Biochemist: The target is caffeoyl-CoA O-methyltransferase from Mesangiospermae.

Target sequence: MMTSPDEAQFFSMLLKLINAKNTMEIGVFTGYSLLATALAIPDDGKILALDITKEHYEKGLPIIQKAGVAHKIDFREGPALPLLDQLIQDVSSTKEKYHGTFDFVFVDADKDNYVNYHKRLIELVKVGGVIGYDNTLWGGSVVAPPDADLDEHFLYLRDFVQELNKALAVDPRIEICQISIADGVTLCRRIG

Starting minibinder: PPVSGTAFAKEVWQDKDGNWRARAFVVFFDEDGNMMDIEEKDLEINDDGTAKVTENLPVPVVL

The two are predicted to dock like this:
């Protein structure tokens, strides 16, 4: 699912307001949100970009290169969970380079793993840093009555989005704010 | 061919005639949502928030 233009502009402003330099993006697809982030962060800023496949990213890469910001991107192909676990468990690099170092993390990927991503990302984002989870209103399905006549695909993914929302609401390490832009964005600011 | 476009404003100002202007990266998309091209352009901003330029755009661009 492609990031909307208004959502991209929102994150551009947010990145500038928090002076983000060291960032991560899980779920790159064609690279539009990645381009938006790359344009918003300083010239020496970095984006660790994770996607299960490079195919779509490679289509967007010439555009990112033409914009002059491809040097900010460290793209890693593969399932995100093993890559996140590697960042956390690498004592020589993760504890000193990655653990608690990310200013901003954007998650726009497989909804059924958002809770699993959160368990890792809370270790990686700095205190005071922000994690943005995309599509957390999920077409309004998260607040619909249990017997609402919703498409079966929305119902399947709704349960996982509801699971994330519940987990975030009770997590004492974060402050949350859900914003009704696009299909819902939940911002999590790490406080401990 | 592109079917839509959006812009990332770098700089916004009011010119001497009172028109709102922007210097922006303009990204053009195909019907599948792939980015096709990016250009840096001067845009004039309409009262409805859309952009017009001193040169032709192949599609409307939203700021």
């Amino acid at each position: 699912m492609m990031t909307s233009p208004d959502e991209a502009q929102f994150f551009s402003m947010l990145l500038k307001l928090i002076n983000a330099k060291n960032t991560m993006e899980i779920g790159v697809f064609t690279g539009y949100s990645l381009l938006a982030t790359a344009l918003a962060i300083p010239d020496d800023g970095k984006i660790l970009a994770l996607d299960i496949t490079k195919e779509h990213y490679e289509k967007g890469l010439p555009i990112i290169q033409k914009a002059g910001v491809a040097h900010k991107i460290d793209f890693r192909e593969g399932p995100a969970l093993p890559l996140l676990d590697q960042l956390i468990q690498d004592v020589s690099s993760t504890k000193e380079k990655y653990h608690g170092t990310f200013d901003f993390v954007f998650v726009d990927a497989d909804k059924d793993n958002y809770v699993n991503y959160h368990k890792r990302l809370i270790e990686l984002v700095k205190v005071g840093g922000v994690i943005g989870y995309d599509n957390t209103l999920w077409g309004g399905s998260v607040v619909a009555p249990p017997d609402a006549d919703l498409d079966e695909h929305f119902l399947y993914l709704r349960d996982f989005v509801q699971e994330l929302n519940k987990a975030l609401a009770v997590d004492p390490r974060i402050e949350i704010c859900q914003i009704s832009i696009a299909d819902g964005v939940t911002l999590c600011r790490r406080i401990g | 061919p592109p079917v839509s476009g959006t812009a990332f404003a770098k700089e916004v100002w009011q010119d001497k005639d009172g028109n709102w202007r922007a210097r922006a990266f303009v990204v053009f998309f195909d019907e599948d949502g792939n980015m096709m091209d990016i250009e840096e352009k001067d845009l004039e901003i309409n009262d409805d928030g859309t952009a017009k330029v001193t040169e032709n755009l192949p599609v409307p661009v939203v700021l």

Structural biologist: All the structures and binding changes here are computed predictions, not experimental observations.

Biochemist: What does F29Y, on the binder's second strand, do?

Structural biologist: It is predicted to weaken binding. The phenylalanine lies against target M2 and Y32, while the tyrosine design has no reliable placement. The added hydroxyl may be hard to bury there. The starting design remains the reference, our best so far.

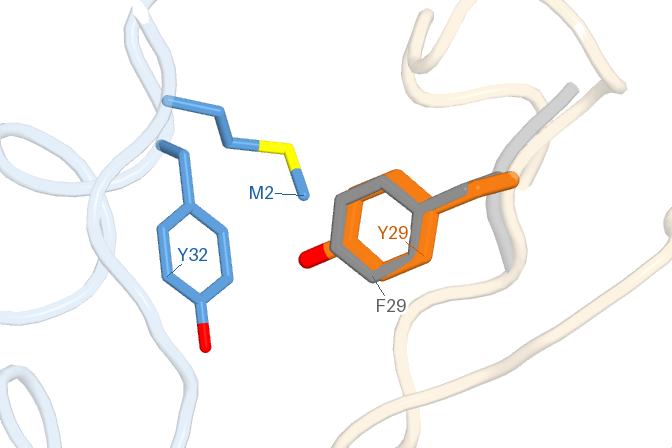
F29Y beside target M2 and Y32, with the old side chain gray, the new one orange and target residues blue. Throughout, dashed lines are the polar contacts of just the one model drawn; only those that persist from model to model count as bonds in the text.

Biochemist: And I38E, on the third strand?

Structural biologist: A large predicted loss. Isoleucine rests against target I63 and K66, and its backbone hydrogen-bonds to K66. With glutamate, the binder's position becomes uncertain. Despite the nearby lysine, this spot probably needs a nonpolar side chain.

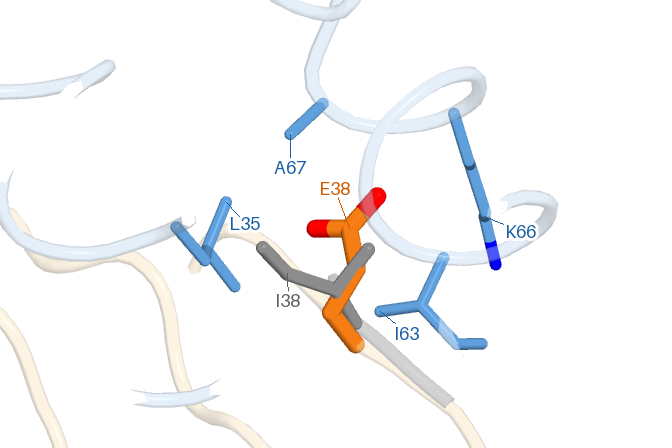
I38E with target L35, I63, K66 and A67.

Biochemist: What about N34W, in a loop?

Structural biologist: That design is expected to be a stronger binder. Asparagine only grazes target T30, whereas tryptophan reaches target F29, T30, H56 and K59. Its broad ring plausibly covers surface that the small amide leaves exposed. This becomes the reference.

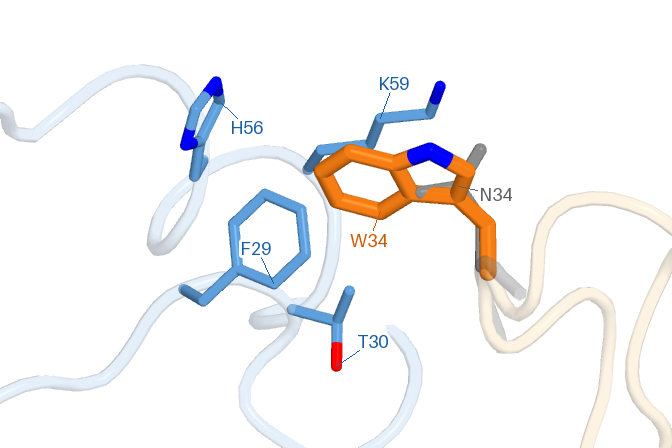
N34W with target F29, T30, H56 and K59.

Biochemist: How does V61P fare, on the fifth strand?

Structural biologist: It is inferior by the score. Valine's faint contact with target Q9 disappears, although binder I38 picks up target L35. Proline lacks a backbone NH and may distort the strand, so valine stays.

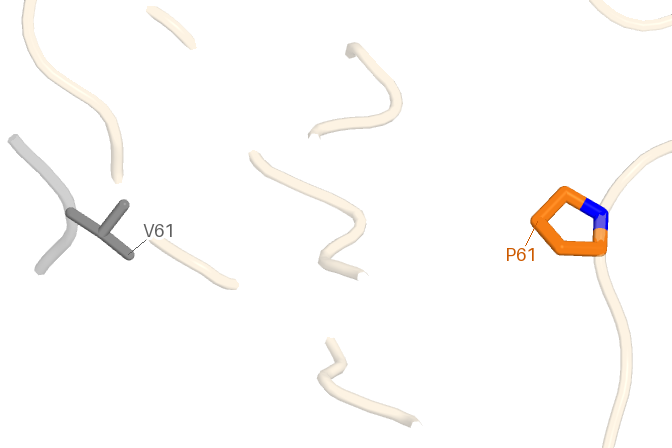
V61P, with the old binder overlaid on the new pose and no target residue near enough to draw.

Biochemist: And I38V?

Structural biologist: Predicted binding is essentially unchanged. Valine keeps the contacts with target I63, K66 and A67, including the backbone hydrogen bond, though binder W34 loses target F29. A smaller branched hydrophobe seems adequate, but the reference keeps isoleucine.

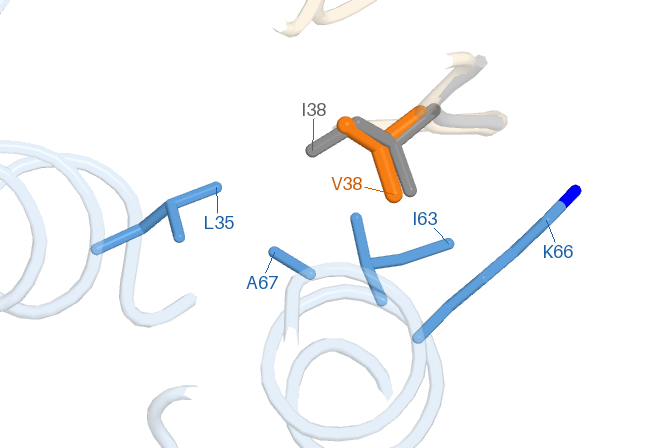
I38V with target L35, I63, K66 and A67.

Biochemist: What happens with M35F, next to the tryptophan?

Structural biologist: It is predicted to diminish binding sharply. Methionine nestles among target G31, Y32, G60 and I63, while phenylalanine gains T30 and loses G60. Glycines leave room for a close approach, which a flexible chain probably exploits better than a rigid ring.

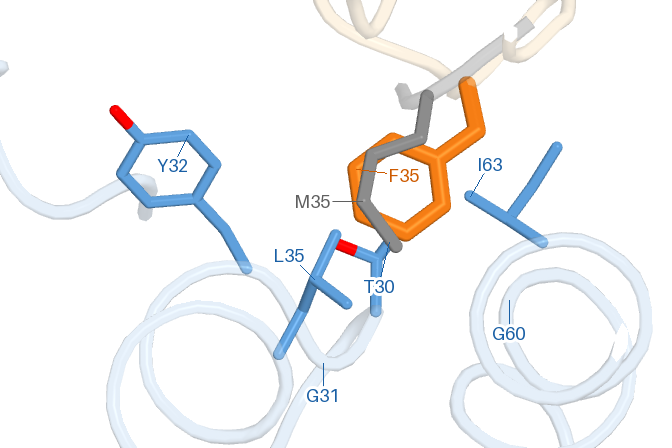
M35F with target T30, G31, Y32, L35, G60 and I63.

Biochemist: What about L63Q, the binder's last residue?

Structural biologist: A predicted loss. Leucine's backbone hydrogen-bonds to target K16, whereas glutamine makes no lasting contact. Since that bond uses the main chain, the side chain may matter indirectly, by positioning the tail.

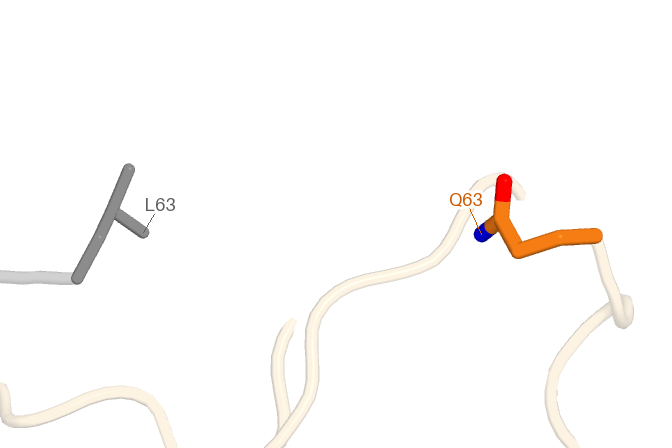
L63Q, with the old binder superposed on the new pose and no target residue within drawing range.

Biochemist: And G33K, in the loop before the tryptophan?

Structural biologist: This design is expected to be a much weaker binder. Glycine just brushes target M1 and T30, and with lysine no dependable complex emerges. The turn may need glycine's backbone freedom, or the new charge may be unwelcome near target K59.

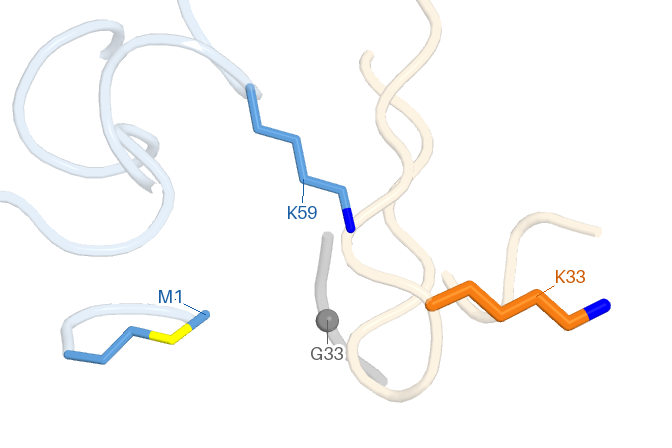
G33K overlaid on the earlier design's pose, with target M1 and K59.

Biochemist: How does M35V compare?

Structural biologist: It is far inferior by the score. In place of methionine's fit against target G31, Y32, G60 and I63, the whole pose is in doubt. Valine is hydrophobic too, but presumably too short and branched to fill that space.

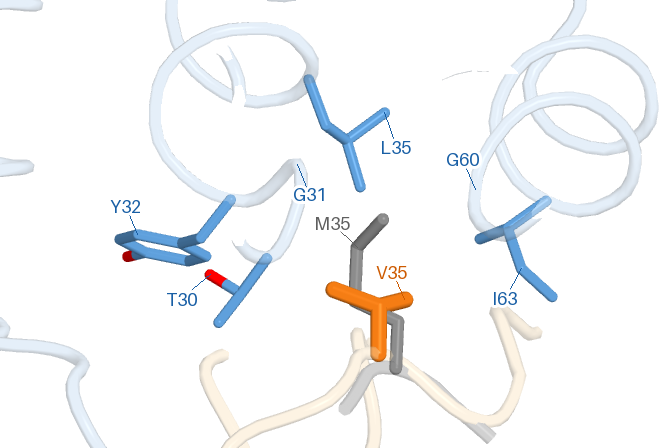
M35V with target T30, G31, Y32, L35, G60 and I63.

Biochemist: What does W34D do?

Structural biologist: It is predicted to weaken binding. Aspartate gives up target F29, H56 and K59, and only skims T30. Elsewhere, binder F29 gains target M2 and binder I38 gains target L35, but these apparently cannot replace the ring's coverage.

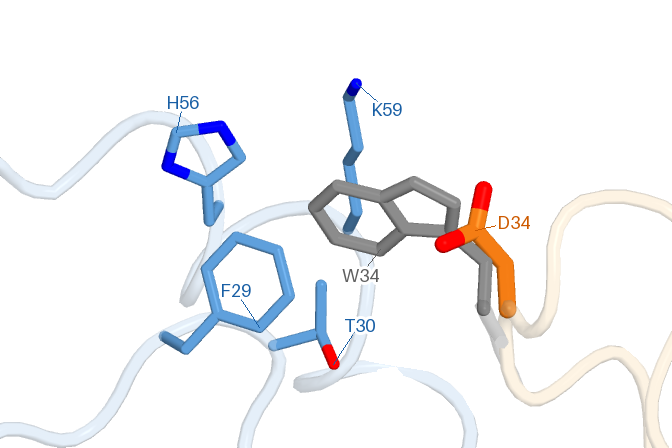
W34D with target F29, T30, H56 and K59.

Biochemist: And F29M in the binder?

Structural biologist: That is predicted to boost binding. Both side chains touch target Y32, so the visible changes lie elsewhere: binder T6 gains target Y32, and binder V27 and M35 gain target L35. A pliable, nonpolar methionine may let its neighbors settle closer. The reference now carries N34W and F29M.

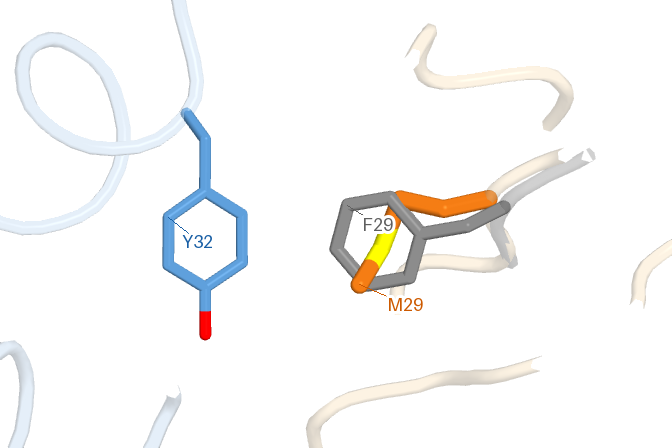
F29M with target Y32.

Biochemist: What does L63Q do in this background?

Structural biologist: Here it is a large predicted loss. Leucine's backbone now bonds to target Q9, S12 and K16, and glutamine keeps none of these. Binder T6 trades target Y32 for P5, and binder A7 gains a backbone bond to target Q9, while binder V27 and I38 lose target L35 and A67, respectively. The tail seems to influence how the whole binder sits.

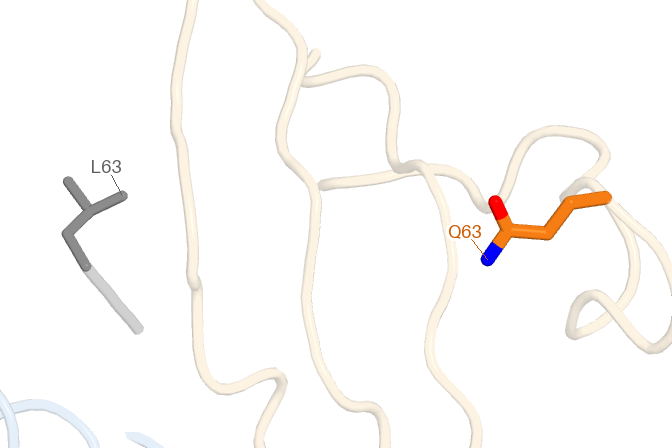
L63Q, with the old binder overlaid on the new pose and no target residue close enough to show.

Biochemist: What about W34R?

Structural biologist: It is predicted to weaken binding greatly. Arginine holds none of tryptophan's target partners. Binder A7 gains its bond to target Q9, but binder T6, P60 and V62 lose target Y32, P5 and A8, respectively. As with aspartate, the missing ring is a likely cause, and repulsion from target K59 may add to it.

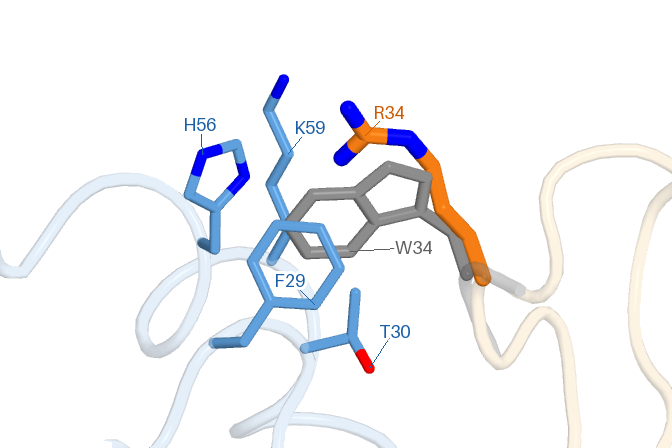
W34R with target F29, T30, H56 and K59.

Biochemist: And V62L, on the fifth strand?

Structural biologist: The two designs are about level by the score. Either side chain lies against target A8 and Q9, so the extra carbon appears to add little. Valine stays.

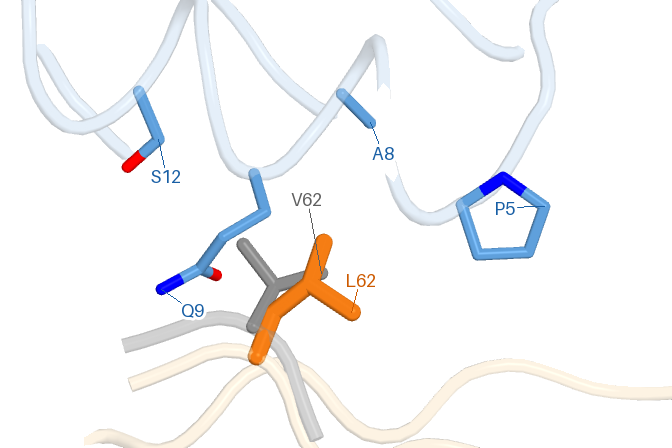
V62L with target P5, A8, Q9 and S12.

Biochemist: How does K41R fare, on the third strand?

Structural biologist: It is expected to give a weaker binder. Neither residue engages the target consistently. Binder P60 and V62 let go of target P5, A8 and Q9, and binder T6, A7 and F8 take up those residues. The contacts don't explain why this substitution causes that shift.

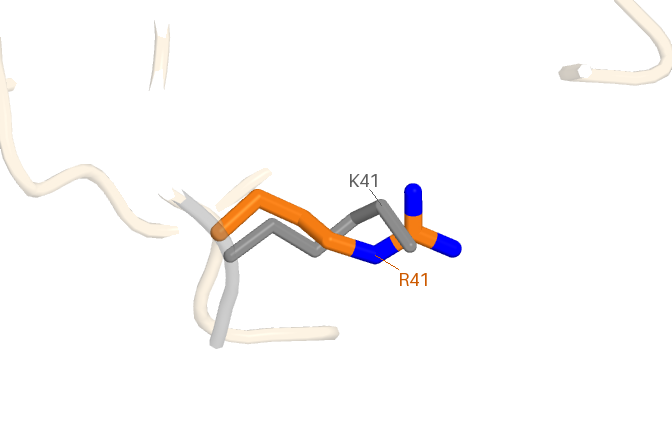
K41R, with no target residue near enough to draw.

Biochemist: What about P58I, on the fifth strand?

Structural biologist: A predicted gain. Neither residue maintains a target contact, and the only addition is binder I38 reaching target L35, which also occurs in some inferior designs. Isoleucine suits strands better than proline, so it may steady the fold. It joins the reference.

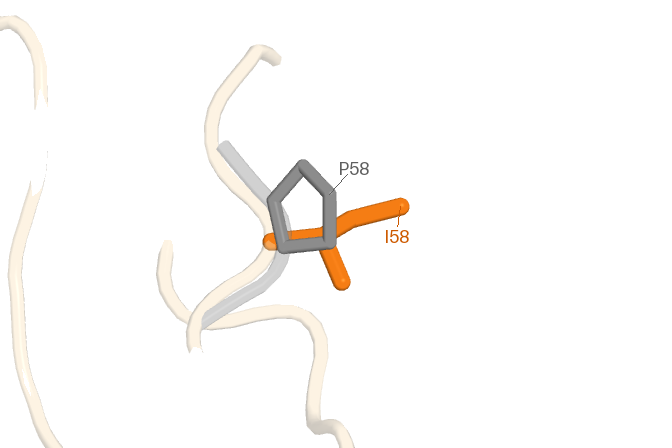
P58I, with no target residue within drawing range.

Biochemist: And M35S?

Structural biologist: It is predicted to diminish binding severely. Serine loses all of methionine's partners: target G31, Y32, L35, G60 and I63. Binder V27 gains target Y32 and binder M36 gains target G31 and Y32, but binder W34 loses target T30 and K59, and binder F25 loses target L39. A small polar group probably leaves the hollow empty and unsettles the loop.

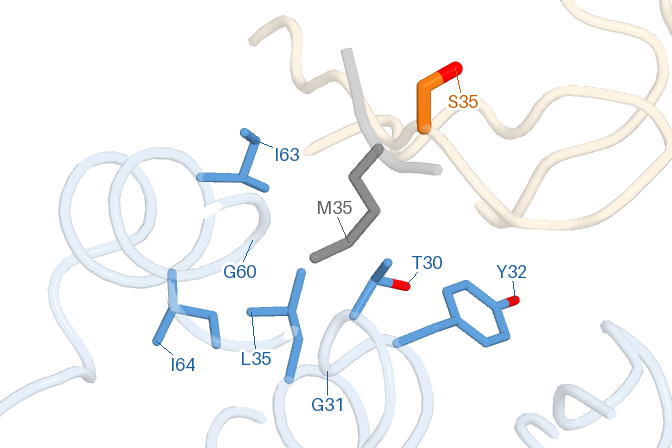
M35S with target T30, G31, Y32, L35, G60, I63 and I64.

Biochemist: Which design is best overall?

Structural biologist: The one carrying F29M, N34W and P58I. It has a confidently modelled interface and is expected to be a much stronger binder than the start.

Final sequence: PPVSGTAFAKEVWQDKDGNWRARAFVVFMDEDGWMMDIEEKDLEINDDGTAKVTENLIVPVVL

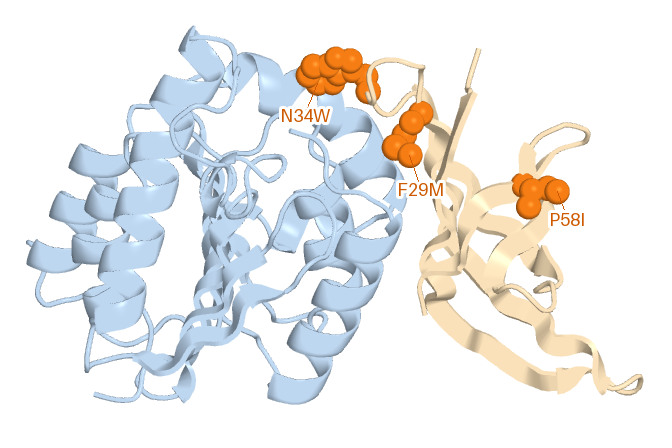
The final complex, with the target pale blue, the binder pale orange and side chains that differ from the start as orange spheres.

Biochemist: So what does this target want from a binder?

Structural biologist: The predictions favor nonpolar coverage of the helical surface around target Y32, L35 and I63. Binder position 35 is especially demanding, preferring methionine to aromatic, branched or small polar replacements. Position 34 favors tryptophan across target F29, T30, H56 and K59. Position 29 does best with methionine, and position 38 accepts isoleucine or valine.

Binder F8, F25 and V27 extend the hydrophobic face, while binder T6 hydrogen-bonds to target Y32 and binder D37 forms a salt bridge with target K66, though none of these is varied here. The tail contributes through valine or leucine at 62, against target A8 and Q9, and leucine at 63, whose backbone bonds to target S12 and K16.

In supporting positions, the predictions favor glycine at binder position 33, lysine at 41 and isoleucine at 58. They argue against tyrosine at 29, charged residues at 33, 34 or 38, proline at 58 or 61, and glutamine at 63.